The target is a MoaD/ThiS family protein from a Clostridia bacterium.

Target sequence: MACFYYSLKTYSAEGSFNIEGKLVLPVQDITLEDFLKEISKKLGEDLNLVSADHGDHLILVNKMRVDWEREKKMLLFDGDQLVWIAPPFGG

Starting nanobody, numbered sequentially rather than by an antibody scheme: QVQLQESGGGLVQAGGSLRLSCAASGNTSSIRGMGWYRQAPGKEREFVAGISPSRTAYADSVKGRFTISRDNAKNTVYLQMNSLKPEDTAVYYCAANLRGPPLPYWGQGTQVTVSS

The structures and binding effects described here may be plausible, but all are computed, not measured.

## Round 1: S52Y/Y58E/N97I

In the binder, Ser52 hydrogen-bonds to target Asp29, Ser52 and Asn97 both rest against target Phe77, and Tyr58 grazes target Lys73. What does S52Y/Y58E/N97I do?

Prediction: A predicted loss, so the starting design remains the template, the design on which edits are made. No reliable pose emerges. Tyrosine may be too bulky for the serine's place, but any of the edits could be responsible.

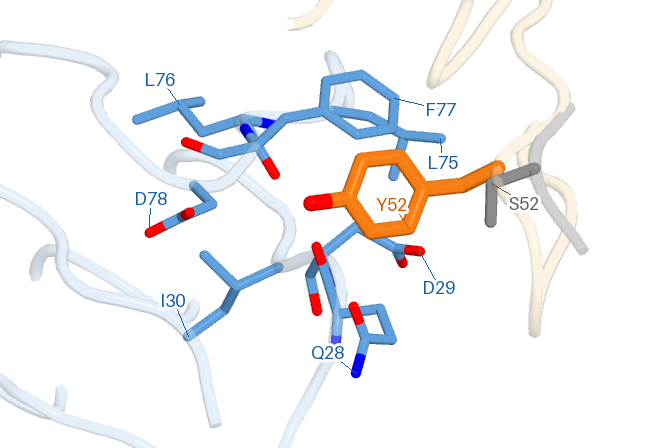
S52Y laid onto the earlier pose near target Asp29 and Phe77, with the old side chain gray, the new one orange and target residues blue. Throughout, dashed lines are the polar contacts of just the one model drawn; the text counts only contacts that most of the models share.

## Round 2: G50R/L103I/P104V

Binder Gly50 in CDR2 lightly touches target Leu75, while Leu103 and Pro104 in CDR3 lie against target Asn62 and Met64, respectively. How does G50R/L103I/P104V compare?

Prediction: The variant is inferior by the score and is dropped. It cannot be placed confidently on the target. A long, charged arginine beside a leucine is a plausible cause, though the CDR3 edits may contribute.

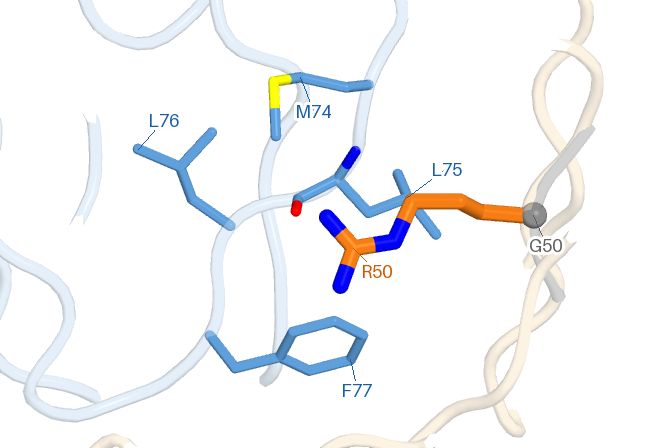
G50R laid onto the earlier pose, with target Met74, Leu75 and Phe77.

## Round 3: R55Q

Binder Arg55 in CDR2 forms a salt bridge with target Asp29, hydrogen-bonds to its backbone, and packs against both it and target Leu75. What follows when R55Q removes the charge?

Prediction: Predicted affinity is about unchanged, and the template stays. Gln55 hydrogen-bonds to target Asp29 and preserves the packing, which suggests that a neutral polar side chain can stand in for the salt bridge.

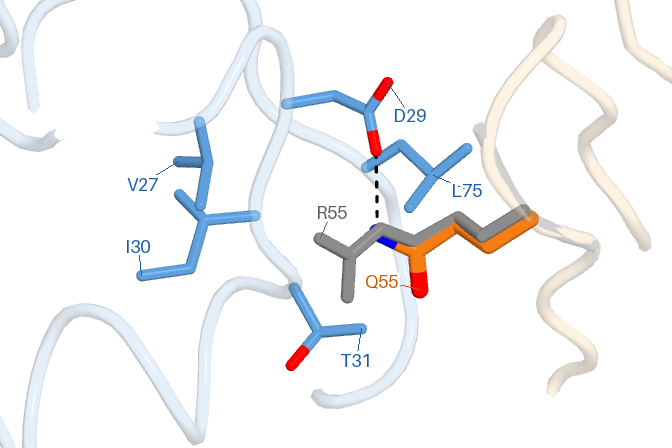
R55Q with target Asp29, Thr31 and Leu75.

## Round 4: T28I/R55Q/P104I

Binder Thr28 in CDR1 has no steady partner, Arg55 engages target Asp29 and Leu75, and Pro104 meets target Met64. How does T28I/R55Q/P104I fare?

Prediction: Predicted affinity rises, and all three edits enter the template. Gln55 again bonds to target Asp29. Neither isoleucine makes a steady contact, but binder Tyr37 in the framework now packs against target Met64. Since R55Q alone made little difference, the gain probably involves one or both isoleucines, perhaps indirectly.

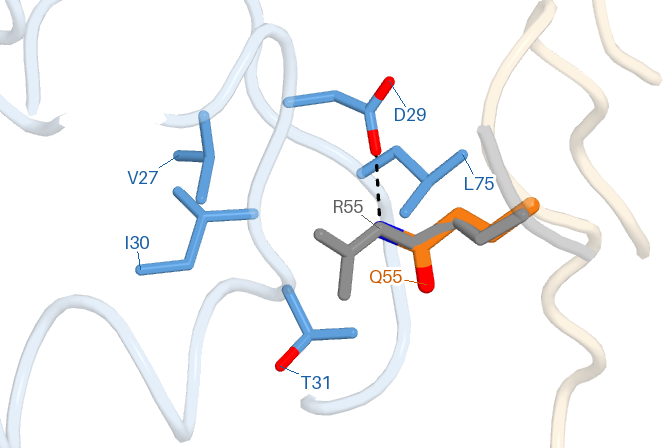
R55Q in the triple variant, with target Asp29 and Leu75.

## Round 5: S54W/A57W

In the binder's CDR2, Ser54 hydrogen-bonds to target Asp29 and Ala57 sits against target Leu75. What happens when S54W/A57W puts large rings at both positions?

Prediction: The variant is level with the template by the score and is not adopted. Trp54 covers target Gln28, Asp29 and Phe77, while Trp57 contacts target Thr31 and Leu75 and bonds to the backbone of target Lys73. The pose shifts, however, costing binder Tyr37 its contact with target Met64 and binder Glu46 its salt bridge to target Arg70. These changes may cancel out.

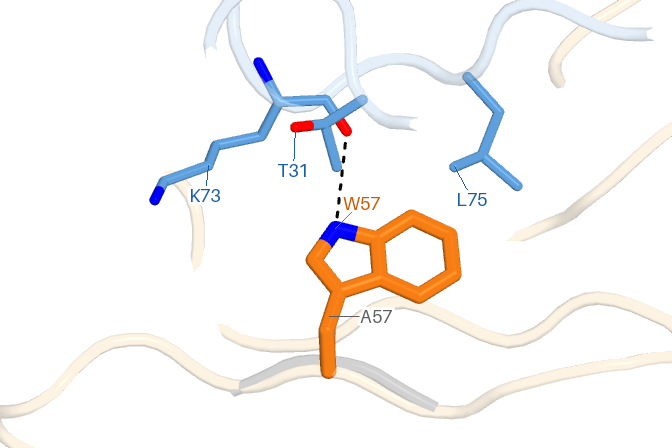
A57W with target Thr31, Lys73 and Leu75, the old binder laid onto the new pose.

## Round 6: G33P

Binder Gly33 in CDR1 only brushes target Phe77. What is the effect of G33P?

Prediction: Predicted affinity falls sharply, and glycine stays. No dependable pose is found. Proline adds bulk, restricts the backbone and removes an amide hydrogen, so the position may need glycine's small size or its backbone freedom.

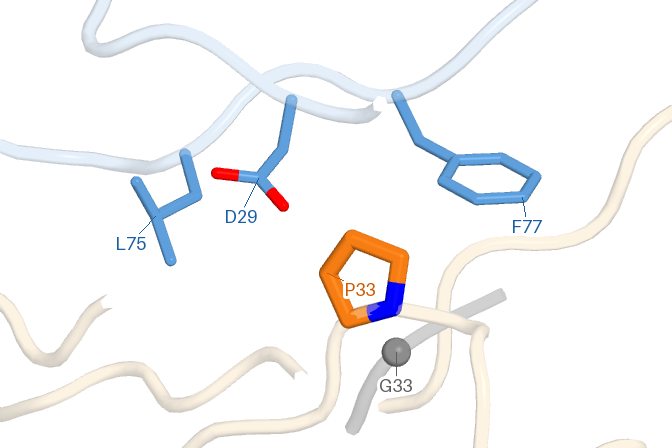
G33P with target Asp29, Leu75 and Phe77.

## Round 7: R32Q/S54F

Binder Arg32 in CDR1 leans on target Phe77, and binder Ser54 hydrogen-bonds to target Asp29. Where does R32Q/S54F lead?

Prediction: This is a predicted gain, and both edits are carried forward. Gln32 keeps the contact with target Phe77, packs against target Asp78 and hydrogen-bonds to its backbone. Phe54 trades the serine's bond for packing against target Gln28 and Asp29. The new backbone bond, the ring's broader surface or both could account for the gain.

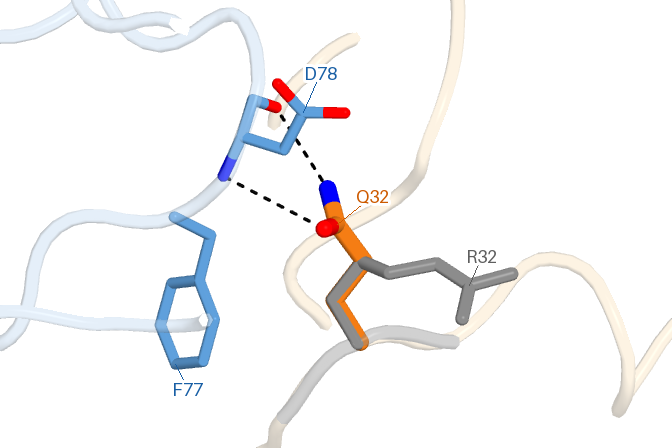
R32Q with target Phe77 and Asp78.

## Round 8: G33D/S52F/A59G

Binder Gly33 and Ala59 make glancing contact with target Phe77 and Arg70, respectively. Binder Ser52 bonds to target Asp29 and also meets Phe77. What comes of G33D/S52F/A59G?

Prediction: The variant is far inferior by the score and is discarded. Its placement is uncertain. Replacing Gly33 could be enough, and phenylalanine also removes the hydroxyl with which Ser52 bonds.

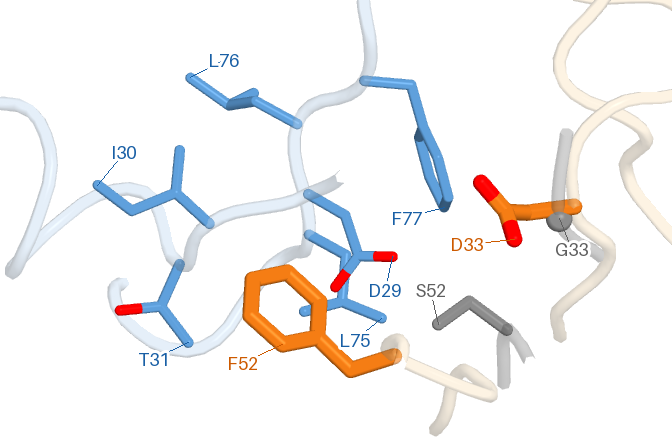
S52F and G33D laid onto the earlier pose, near target Asp29, Leu75 and Phe77.

## Round 9: Q32Y/A59Q

Binder Gln32 packs against target Phe77 and Asp78 and bonds to the latter's backbone, while binder Ala59 just reaches target Arg70. How does the design respond to Q32Y/A59Q?

Prediction: Predicted affinity decreases greatly, so the template holds. There is no trustworthy pose to inspect. Tyrosine may be unable to reproduce the glutamine's bond, or the longer side chain at binder position 59 may crowd the interface.

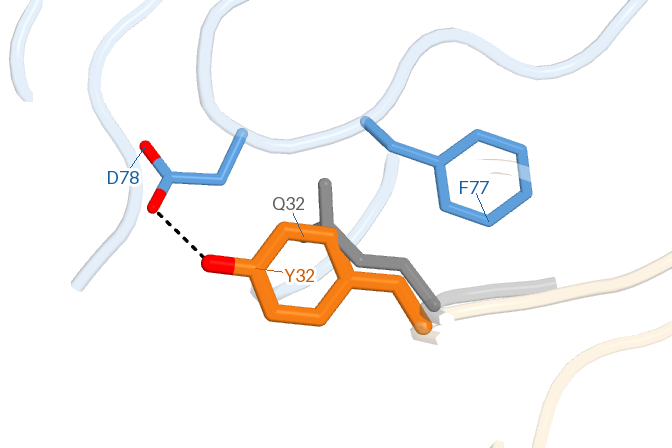
Q32Y with target Phe77 and Asp78.

## Round 10: G33K/L103K

Binder Gly33 lies at the edge of target Phe77, and binder Leu103 rests on target Asn62. What do the two positive charges of G33K/L103K bring?

Prediction: They bring a large predicted loss, and neither is kept. The binder finds no convincing pose. Burying a lysine is costly, although simply losing Gly33 might explain the result.

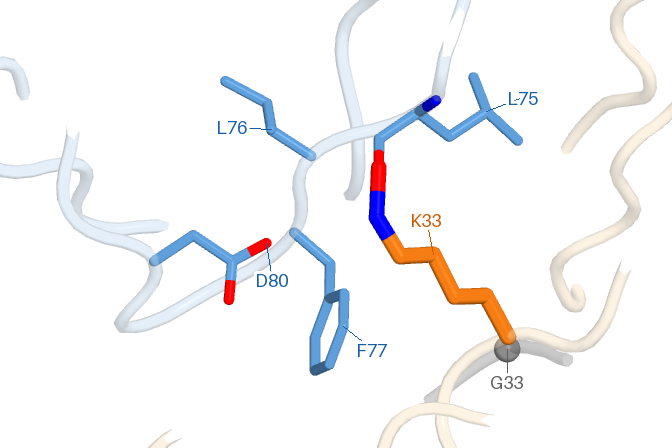
G33K with target Leu75, Phe77 and Asp80.

## Round 11: G33A/L103V

The same binder residues, Gly33 by target Phe77 and Leu103 on target Asn62, now change by one carbon each. What does G33A/L103V do?

Prediction: Predicted affinity falls steeply, leaving the template as it is. Again the pose is unresolved. Even a methyl group may be too much at position 33, though the shorter Val103 cannot be ruled out.

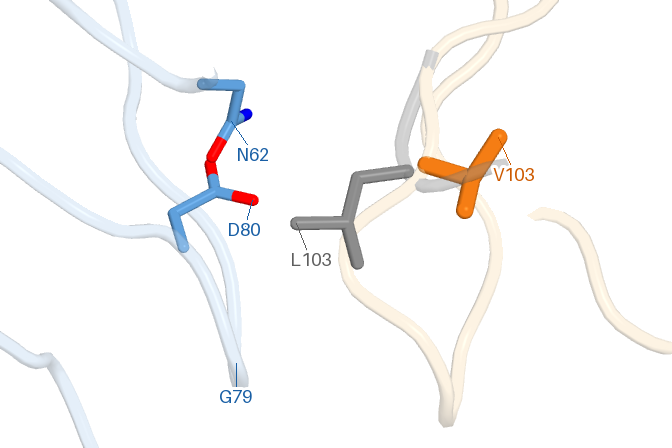
L103V laid onto the earlier pose, with target Asn62, Gly79 and Asp80.

## Round 12: Y58R/I104D

Binder Tyr58 skims target Lys73, and binder Ile104 has no steady contact in this template. How does Y58R/I104D compare?

Prediction: By the score it is inferior, and it is set aside. Arg58 still only skims target Lys73, and Asp104 hardly reaches target Met64. Binder Asn97 gains a hydrogen bond to target Asp80, but binder Gln32 and Tyr37 lose packing against target Asp78 and Met74. A carboxylate may suit the nonpolar Met64 poorly, or arginine may be unwelcome near Lys73.

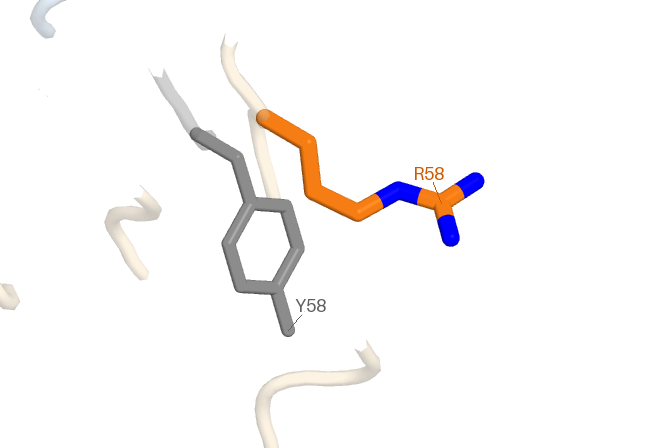
Y58R, with no target residue close enough to be drawn.

## Round 13: G33Y/G50M

Binder Gly33 and Gly50 have only marginal contact with target Phe77 and Leu75, respectively. What happens when G33Y/G50M gives both a large side chain?

Prediction: The predicted loss is large, and both glycines stay. Tyr33 packs against target Leu75 and Phe77 and bonds to the Leu75 backbone, and Met50 also meets that leucine. Yet the pose shifts, separating binder Gln32 from target Asp78 and binder Tyr37 from target Met64. The added bulk seems to make local contacts at the expense of the wider fit.

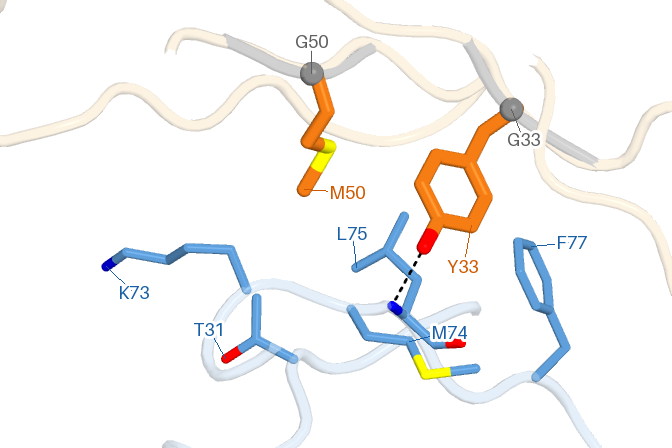
G33Y and G50M near target Leu75 and Phe77, the old binder laid onto the new pose.

## Round 14: G100Y

Binder Gly100 in CDR3 makes no lasting contact with the target. What is the effect of G100Y?

Prediction: Predicted affinity increases, and G100Y joins the template. Tyr100 has no steady partner either. In the binder's framework, Tyr37 exchanges target Met64 and Met74 for Glu71, Arg45 settles against target Met64, and Glu44 nears the like-charged target Asp67. Binder Gln32 loses its packing against target Asp78. These contacts do not clearly explain the gain, which might come from a less flexible CDR3.

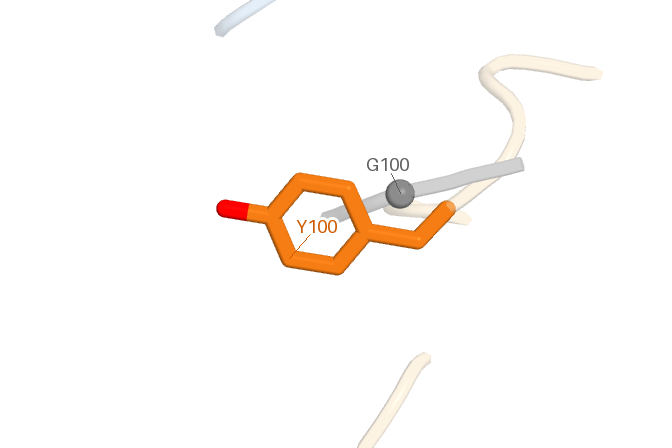
G100Y, with no target residue near enough to show.

## Round 15: Y58D

Binder Tyr58 in CDR2 has just a slight contact with target Lys73. What follows when Y58D puts a negative charge there?

Prediction: There is neither a clear predicted gain nor a loss, and the template keeps tyrosine. Asp58 touches target Lys73 as lightly, forming no salt bridge, and binder Phe54 loses its packing against target Asp29. Position 58 appears to contribute little.

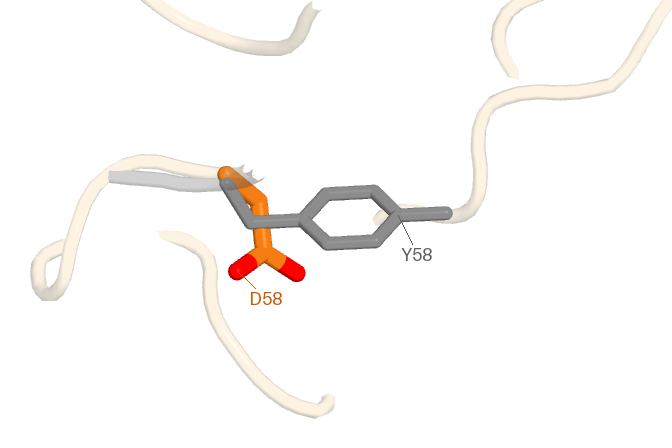
Y58D, with no target residue within drawing range.

## Round 16: Q55G

Binder Gln55 hydrogen-bonds to both the side chain and backbone of target Asp29, and packs against it and target Leu75. How does Q55G fare?

Prediction: It is far inferior by the score, so glutamine remains. No reliable pose results. Arginine and glutamine performed alike here, so the position probably needs a side chain that can both bond and pack. Glycine offers none and may also loosen CDR2.

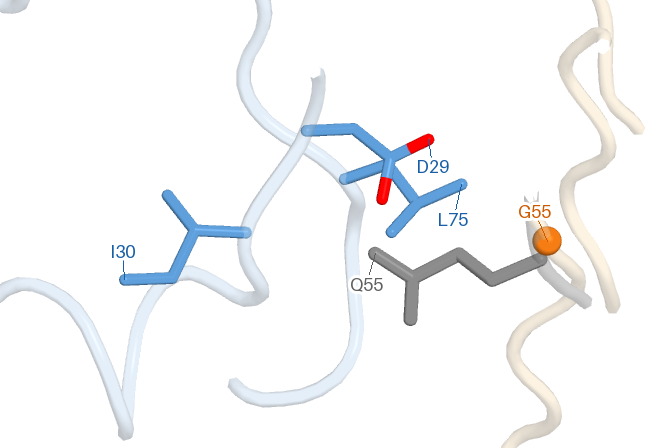
Q55G with target Asp29, Ile30 and Leu75.

## Round 17: G33I/Y58N

Binder Gly33 and Tyr58 are in faint contact with target Phe77 and Lys73, respectively. Where does G33I/Y58N lead?

Prediction: Predicted affinity decreases markedly, and the edits are dropped. Ile33 nestles against target Leu75, Leu76 and Phe77, and binder Asn97 bonds to target Asp80. However, binder Gln32 loses its bond to the target's Asp78 backbone, and binder Ser52 and Pro102 lose packing against target Phe77 and Gly79. G33I is the likelier cause, since position 58 tolerated the similarly shaped aspartate.

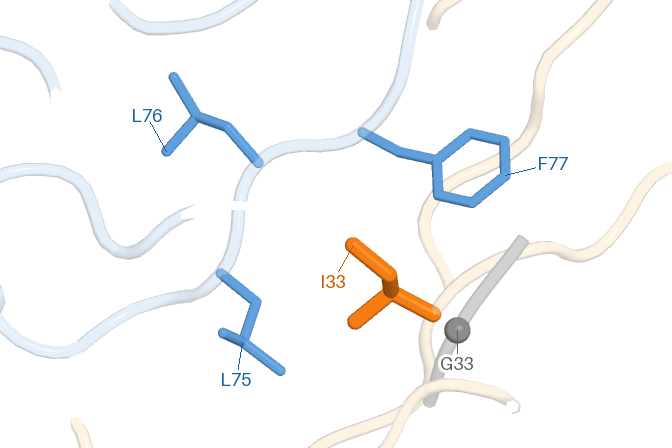
G33I with target Leu75, Leu76 and Phe77.

## Round 18: Y58E/P102E

Binder Tyr58 grazes target Lys73, and Pro102 in CDR3 lies against target Gly79. What comes of Y58E/P102E?

Prediction: A large predicted loss leaves the template unchanged. Glu58 still grazes target Lys73, while Glu102 has no steady contact. The framework contacts rearrange: binder Glu46 gains a salt bridge to target Arg70, but binder Tyr37 and Arg45 lose packing against target Glu71 and Met64. P102E is the more probable cause, as it removes a rigid residue and adds negative charge near target Asp78 and Asp80, though it is not tested alone.

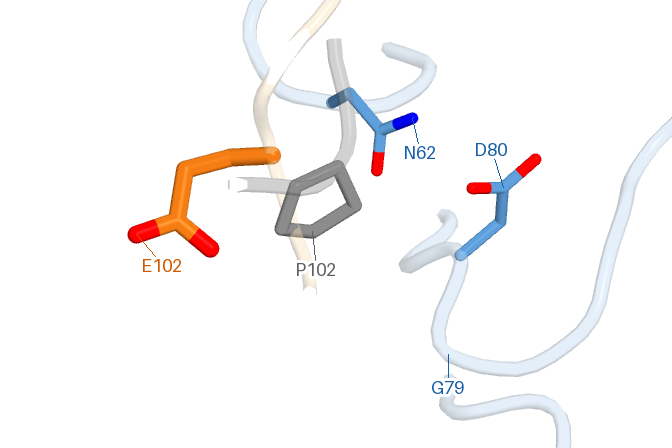
P102E with target Asn62, Gly79 and Asp80.

## The resulting design

The best design overall is the template from round 14. It carries T28I/R32Q/S54F/R55Q/G100Y/P104I, is far superior to the start by the score, and has a confidently predicted interface.

Final sequence: QVQLQESGGGLVQAGGSLRLSCAASGNISSIQGMGWYRQAPGKEREFVAGISPFQTAYADSVKGRFTISRDNAKNTVYLQMNSLKPEDTAVYYCAANLRYPPLIYWGQGTQVTVSS

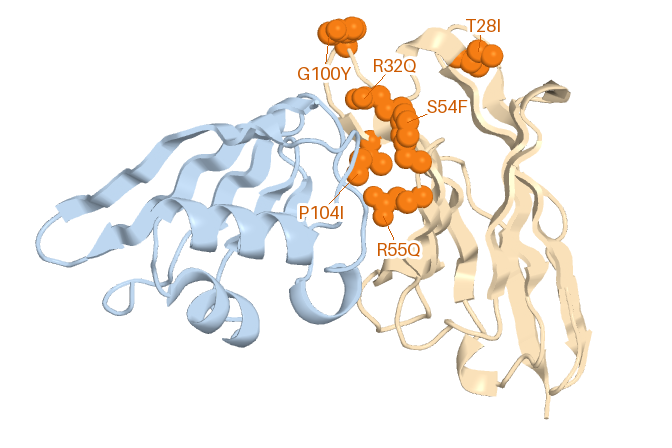
The whole final complex, with the target pale blue, the binder pale orange and side chains that differ from the start as orange spheres.

## What this target wants from a binder

Around target Asp29, the predictions favor hydrogen-bonding side chains in CDR2: a small serine at binder position 52 and a longer glutamine or arginine at 55. They also favor the pairing of binder Phe54, against target Gln28 and Asp29, with binder Gln32, which bonds to the backbone of target Asp78. The target's hydrophobic Leu75 is covered by binder Gln55 and Ala57, and its Phe77 by binder Gln32, Ser52 and Asn97.

The framework and CDR3 carry the rest of the modelled interface. Binder Tyr37 and Glu44 through Phe47 meet the target around Arg70 and Glu71, although no edit tests them. Nonpolar Ile104 and Trp106 of the binder join Arg45 against target Met64, binder Arg99 forms a salt bridge with target Asp78, and binder Pro102 rests on target Gly79. Tyrosine is favored over glycine at binder position 100, apparently for an indirect reason.

Above all, the predictions favor keeping binder Gly33. Every variant that replaces it shows a large predicted loss, even when it adds contacts, though only proline is tested alone. They also argue against glycine at binder position 55 and, less certainly because the edits came in groups, against bulk at 50 and 52, tyrosine at 32, and acidic residues at 102 and 104.